# Designing a minibinder against an Azospirillum humicireducens diguanylate cyclase

This site on a diguanylate cyclase from Azospirillum humicireducens poses a problem of mixed chemistry. Greasy side chains lie among charged groups and loop backbone, so a binder must cover the nonpolar surface without leaving polar atoms unpartnered.

Target sequence: MLRFSLLSANEIEFMEKMYEAAVLDPLTRIYNRRYFFGLLHQYIEKNMRAKQRLALIIIDIDHFKILNDTYGHQVGDFALRHVSSLICLTVRAGDKVCRFGGEEFTILLNEVDLPEATSIAERIRATVEDNPLLYEGAVIPMTVSIGVATLDHAFGSPDRLFALADARMYEAKNAGRNQVCNGPVALPR

Starting binder, 65 residues: MKTPEEEREELRKEAKRLLARFNAVINRMRKAGKIDPELLREAARLQEELDKVYDKLIEVMLRSD

The two are predicted to dock like this:
């Protein structure tokens, strides 16, 4: 019994690092893609059964390749940390924030409808636009394109919710970037 | 003792205060039309403080999940 309660500092540190590697993005320290997708499945299952609202926000950094090409890949890492920090500053308690791809972030909003999710997304968009990145003396403007979707209790699934938010984020890019899309789009089959 | 929600709100207020100061320095450099080394040093110091507050904010958010 006592043997299990006397873990060394090194053993505790190792276990914490293994957990962090399983759950968190190493650069931004928010949830990683795999852990977030598990949360998405769990929340959709629960909220479908309970007929509760759920919203998903997908965010992509505008012109991220150009940023890396212009300033080098280290600036991309600073940009990712910068945008991640601004997202976390903006969201509420209980909102789940993830780095889902190289330049993509996702946010899961429990018991939130489309108008409220859109308001949160617009606040994030404005915050990123208003707060440029400072990198080695350069003030670098940044914007994001955002798609917002809510759970459809008639046809909802993790894949459909994600596909809708993703399609809307892509529409925001096509419409000129630096904007939120929450309206009709064509879904892939 | 502070709850995670209270600690988070304090960190959010501190981050917003630092961010406002940071942006004020950036705007002064833009109005000057040239790089002022003193203003640039101030902006960098504020960014360093911001990064520390952001790290704590994220930690508190994840701890309360």
């Amino acid at each position: 019994m006592l043997r299990f309660s006397l873990l060394s500092a090194n053993e505790i540190e190792f276990m914490e690092k293994m957990y962090e590697a399983a759950v968190l993005d190493p650069l931004t320290r928010i949830y990683n893609r795999r852990y977030f997708f598990g949360l998405l499945h769990q929340y959709i299952e629960k909220n479908m059964r309970a007929k509760q609202r759920l919203a998903l926000i997908i965010i992509d950094i505008d012109h991220f390749k150009i940023l890396n090409d212009t300033y080098g890949h280290q600036v991309g890492d600073f940009a990712l940390r910068h945008v991640s920090s601004l997202i976390c500053l903006t969201v509420r308690a209980g909102d789940k924030v993830c780095r889902f791809g190289g330049e993509e972030f996702t946010i899961l909003l429990n018991e939130v409808d489309l108008p409220e999710a859109t308001s949160i997304a617009e606040r994030i968009r404005a915050t990123v636009e208003d707060n440029p990145l400072l990198y080695e003396g350069a003030v670098i403007p940044m914007t994001v394109s955002i798609g917002v979707a809510t759970l459809d209790h008639a046809f909802g699934s993790p894949d459909r919710l994600f596909a809708l938010a993703d399609a809307r984020m892509y529409e925001a890019k096509n419409a000129g970037r630096n904007q939120v899309c929450n309206g009709p789009v064509a879904l892939p089959r | 003792m502070k709850t995670p929600e209270e600690e988070r709100e304090e960190l959010r207020k501190e981050a917003k205060r630092l961010l406002a100061r940071f942006n004020a320095v950036i705007n002064r450099m833009r109005k000057a039309g040239k790089i002022d080394p003193e203003l640039l040093r101030e902006a960098a110091r504020l960014q360093e403080e911001l990064d520390k507050v952001y790290d704590k904010l994220i930690e508190v958010m994840l701890r309360s999940d």

In the starting design, binder helix 1 runs past target A93, L89, N131 and V139. Helix 2 lies against target S85, C88 and L89, then reaches the loop bearing L24, R29 and Y31. All structures and binding effects here are computed, not measured. Each variant is compared with the parent sequence, the best design up to that point.

## 1. R12K

R12K leaves predicted affinity about level, and the parent sequence stays. In helix 1, the arginine rests on target L89 and hydrogen bonds to its backbone. Lysine keeps the packing and bonds to the backbone of target V91 instead. Either long, positive side chain seems able to reach a carbonyl here.

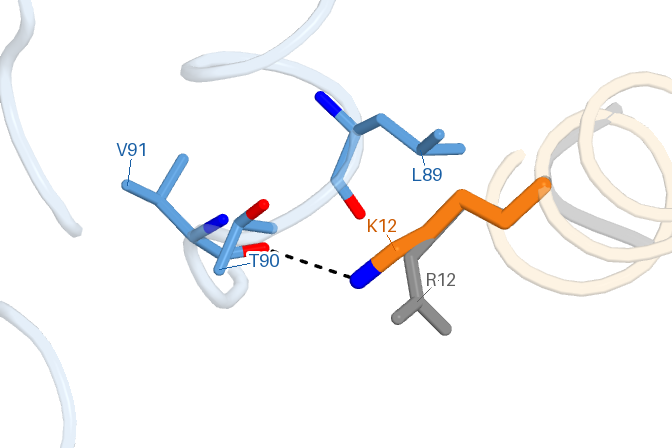
R12K beside target L89, T90 and V91, with the old side chain gray, the new one orange and target residues blue. In every panel, a dashed line is a polar contact in that particular model; the discussion ignores those that don't recur across predictions.

## 2. E5I

With E5I, the prediction hardly moves, and the mutation is not kept. The glutamate, early in helix 1, only grazes target A93, and isoleucine finds no lasting partner. This position probably lies too far out to matter much.

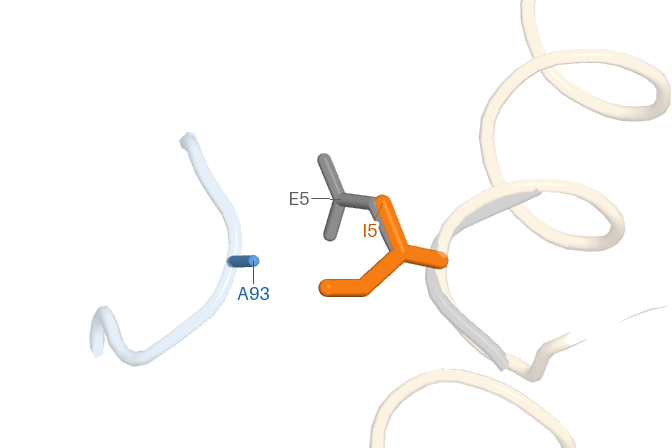
E5I with target A93.

## 3. I35K

I35K comes out ahead in the prediction and becomes the parent sequence. In the loop between the binder's helices, isoleucine makes no stable contact, while lysine just brushes target G137. So faint a contact does not explain the gain, though a charged side chain may suit an exposed loop better.

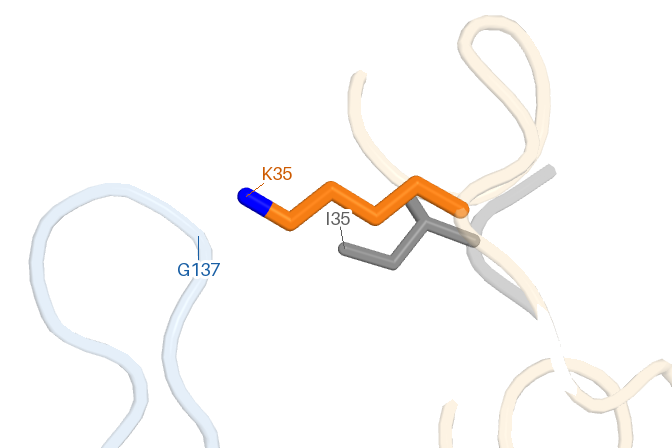
I35K near target G137.

## 4. A43D/Y54I

A43D/Y54I gives a predicted loss and is dropped. Both mutations are in helix 2. Aspartate presses on target L134, which alanine only skims, and isoleucine adds target L89 to tyrosine's contact with S85. Helix 1 contacts also shift: binder A15, L19 and I26 gain packing, while K16 leaves target L89 and F22 leaves L134. A carboxylate against leucine could be costly, as could losing the ring, but the two effects cannot be separated.

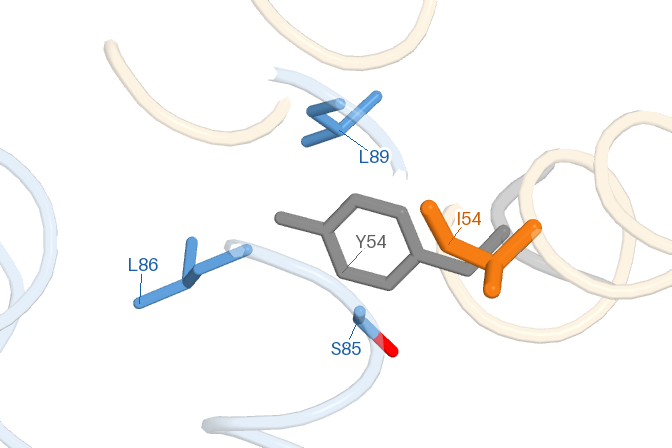
Y54I with target S85, L86 and L89.

## 5. Q47A/L57V

Predicted affinity falls sharply with Q47A/L57V, and the variant is discarded. In the parent's helix 2, Q47 lightly touches target L134 and L57 lies against target L89. The variant has no reliable bound arrangement, so its contacts are unknown. Both side chains get shorter, and either may leave a gap.

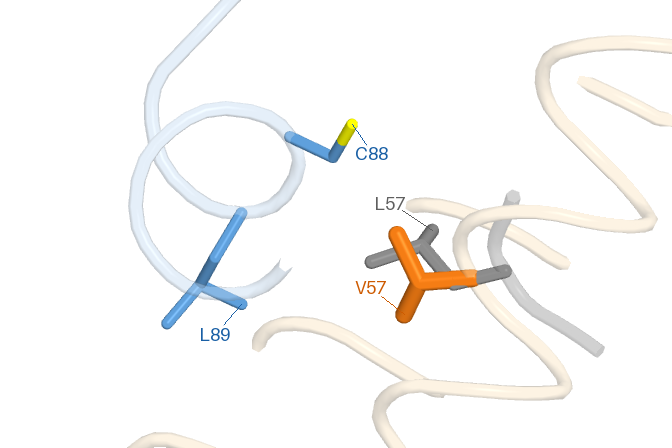
L57V beside target C88 and L89.

## 6. A15R/I26V

A15R/I26V is much less likely to bind, by the model, and is set aside. In helix 1 of the parent, A15 sits at the edge of target L89 and I26 meets target V139. The variant cannot be placed on the target with confidence. Arginine might crowd the interface, or valine might weaken the V139 contact.

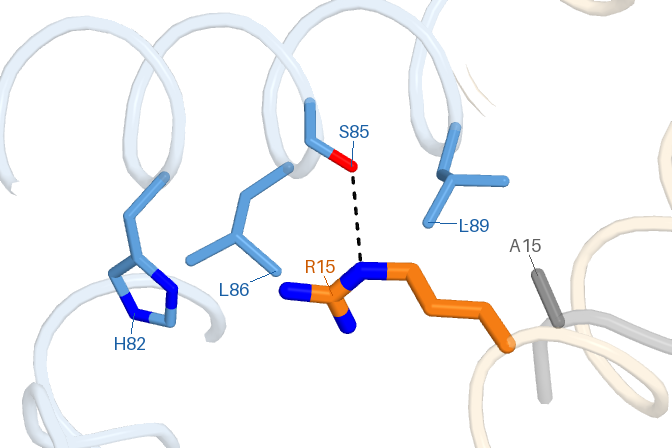
A15R with target H82, S85, L86 and L89.

## 7. L19T/I58F

L19T/I58F brings a large predicted loss, so the parent stands. Binder L19, in helix 1, normally packs against target N131, and I58, in helix 2, against target R29 and C88. No trustworthy complex emerges for the variant. Threonine offers less nonpolar surface and phenylalanine needs more room, but neither can be singled out.

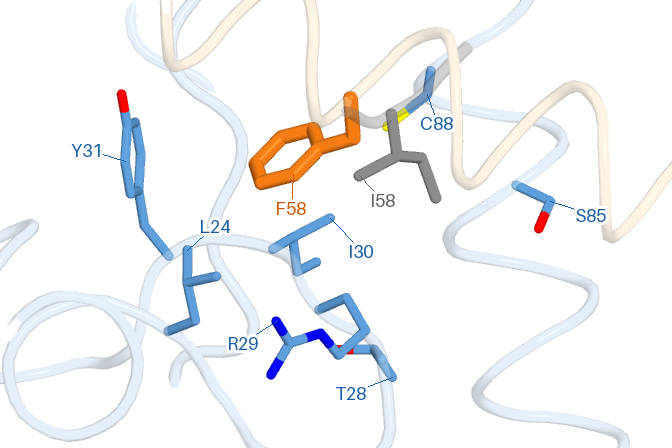
I58F among target L24, T28, R29, I30, Y31, S85 and C88.

## 8. D65N

D65N comes out behind in the prediction and is not retained. The binder's terminal aspartate hydrogen bonds to target Y31, packs against Y31 and K96, and forms a salt bridge with K96. Asparagine keeps only the hydrogen bond. Since the two are similar in size, the missing negative charge is the likely cause.

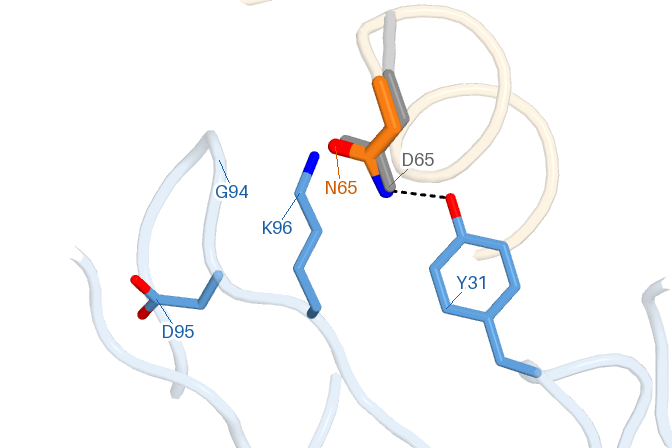
D65N with target Y31, G94, D95 and K96.

## 9. K35I/M61I

For K35I/M61I, predicted affinity drops steeply, and the parent is unchanged. Loop residue 35 still skims target G137, and residue 61 in helix 2 still meets target C88, so the contacts reveal little. K35I undoes the gain of variant 3. The larger size of this loss suggests that rigid, branched isoleucine also fits less well than flexible methionine.

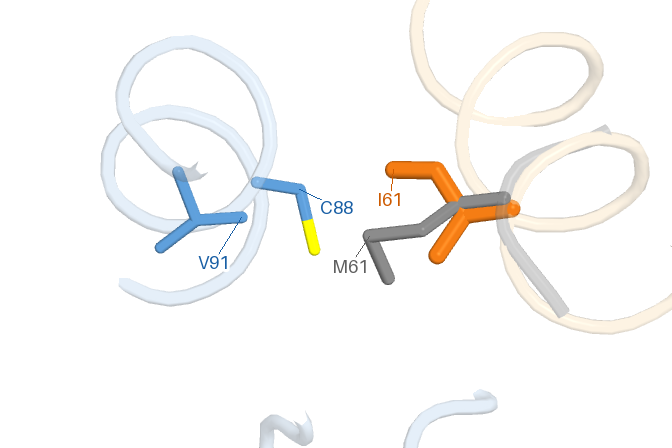
M61I beside target C88 and V91.

## 10. L19K

L19K falls far behind in the prediction and is rejected. Lysine keeps leucine's contact with target N131 and adds L89, while binder K16 loses L89 and binder L57 picks up target C88. The charged amine probably sits badly in a partly buried spot next to a leucine, with no acidic partner among its contacts.

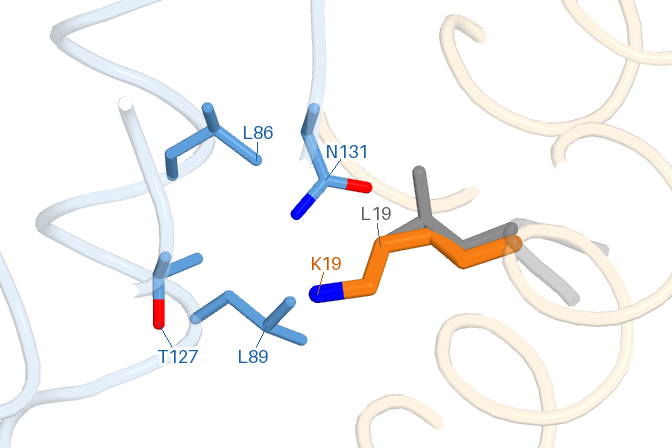
L19K with target L86, L89, T127 and N131.

## 11. R12N

R12N produces a large predicted loss and goes no further. Asparagine still touches target L89, but arginine's hydrogen bond to the backbone disappears. Lysine finds a replacement bond in variant 1 at no evident cost, so this position appears to need a long donor, perhaps with a positive charge as well.

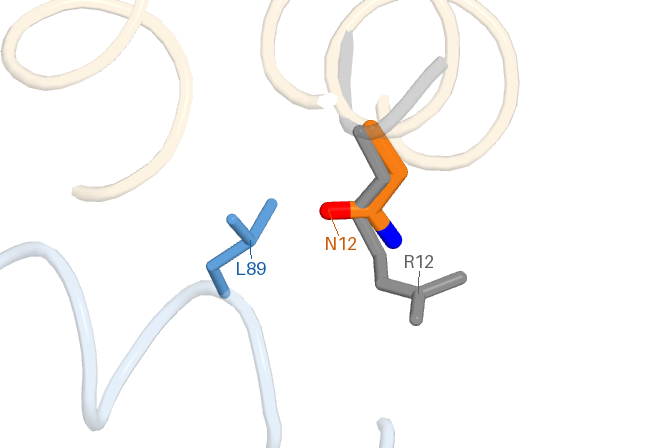
R12N beside target L89.

## 12. L19I/L62K

By the model, L19I/L62K is far less likely to bind, and the parent remains. Isoleucine at 19 only grazes target N131 and L89. Binder N23 loses its hydrogen bond to N131, and binder K16 comes off L89. Near the end of helix 2, lysine keeps leucine's contacts with target L24 and Y31 and adds I30, bringing charge to a largely nonpolar patch. Either mutation could be responsible.

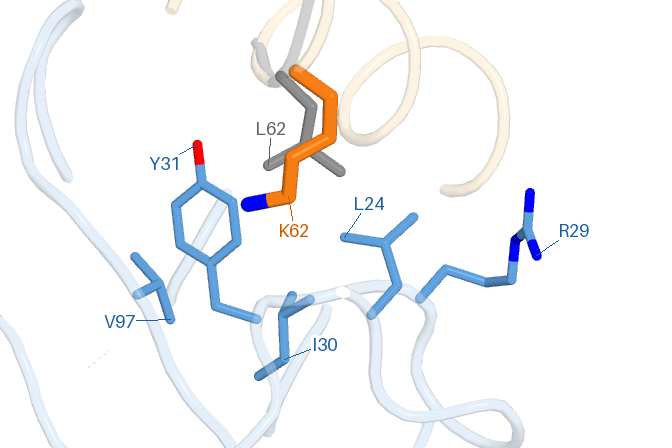
L62K among target L24, R29, I30, Y31 and V97.

## 13. I26N

With I26N, predicted affinity falls a long way, and isoleucine is retained. Residue 26 gives up target V139 and meets L134 instead, while binder Q47 picks up target F78. A polar amide is probably a poor substitute for hydrocarbon beside these aliphatic side chains.

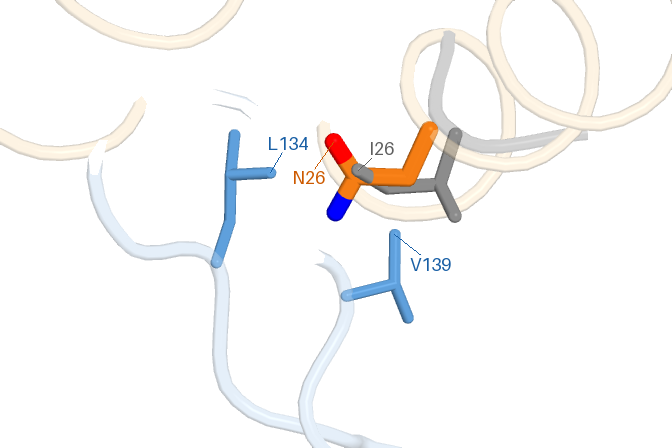
I26N with target L134 and V139.

## 14. Y54F

Y54F gives a predicted gain and is carried forward. Tyrosine lies against target S85, whereas phenylalanine covers both S85 and L89. Removing the hydroxyl may let the ring settle onto the leucine without burying a polar group. Isoleucine also reaches L89 in variant 4, so that contact is no guarantee, although A43D clouds the comparison.

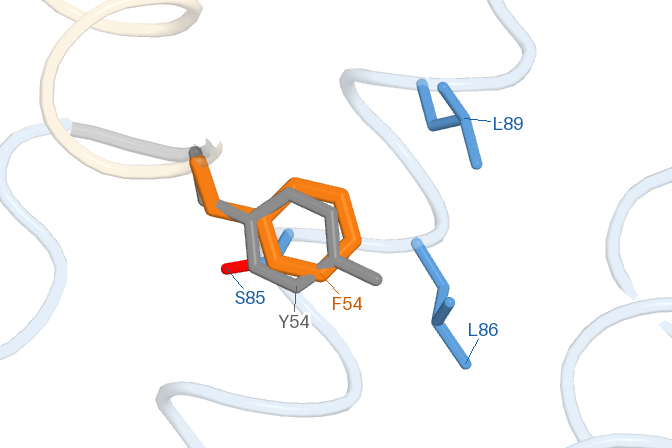
Y54F beside target S85, L86 and L89.

## 15. I58L

Under I58L, predicted affinity falls, and the mutation is left out. Leucine keeps the contact with target R29 but trades C88 for I30. The two side chains are isomers, which points to shape: isoleucine's branching seems better placed to reach C88.

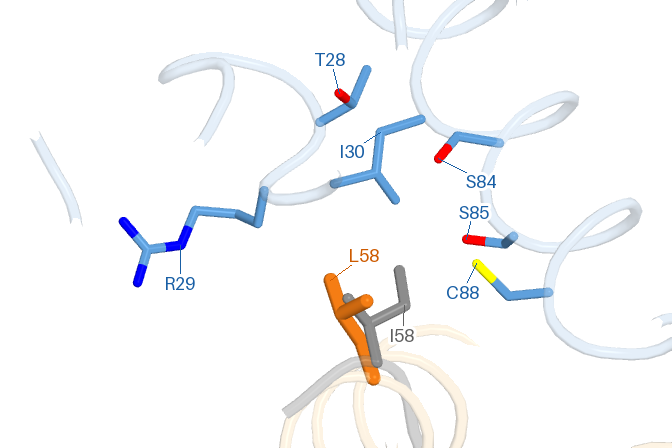
I58L among target T28, R29, I30, S84, S85 and C88.

## 16. R12K/L62I

R12K/L62I moves ahead in the prediction and is adopted. Lysine again packs on target L89 and shifts the backbone hydrogen bond from L89 to V91. Isoleucine meets target L24 and Y31 just as leucine does, and binder L57 loses its contact with L89. R12K alone is neutral in the starting design, which hints at L62I or the combination, but the contacts do not account for the gain.

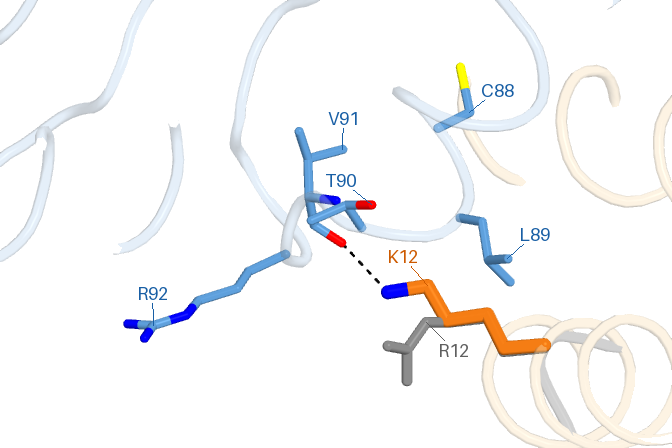
R12K with target C88, L89, T90, V91 and R92.

## The resulting design

The best design is variant 16, which carries R12K/I35K/Y54F/L62I. It comes out far ahead of the start in the prediction, with a confidently modelled interface. That interface also includes a hydrogen bond from binder Q47 to the backbone of target L134, and a salt bridge from binder D55 to target R81.

Final sequence: MKTPEEEREELKKEAKRLLARFNAVINRMRKAGKKDPELLREAARLQEELDKVFDKLIEVMIRSD

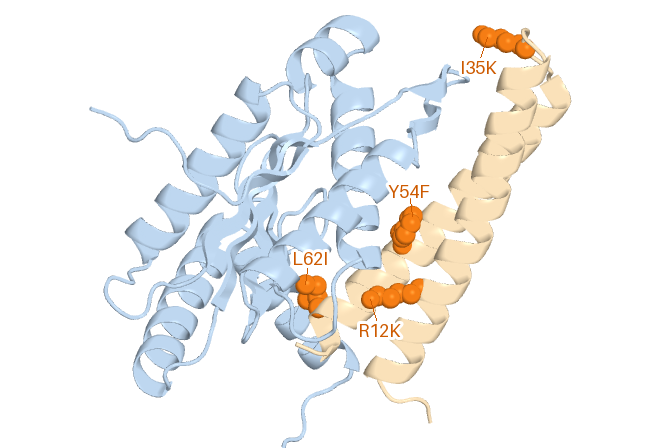
The final complex, with the target pale blue, the binder pale orange and side chains that differ from the start as orange spheres.

## What this target wants from a binder

The predictions favor closely fitted nonpolar side chains along both binder helices. In helix 2, these are phenylalanine at 54 over target S85 and L89, and isoleucine at 58 against R29 and C88. In helix 1, they are leucine at 19 beside target N131 and isoleucine at 26 on V139. Methionine at 61 on target C88 and isoleucine at 62 on L24 and Y31 also look suitable, though that evidence comes only from paired mutations.

Around this core, the predictions favor a long, positive donor at binder position 12 for the backbone of target L89 or V91, and a negative charge at 65 for target K96. Lysine is preferred to isoleucine at loop position 35.

The changes to avoid, by the model, are lysine at 19, asparagine at 12, 26 or 65, and leucine at 58. Even a swap between isomers can lower predicted affinity here, and touching more target residues does not reliably raise it.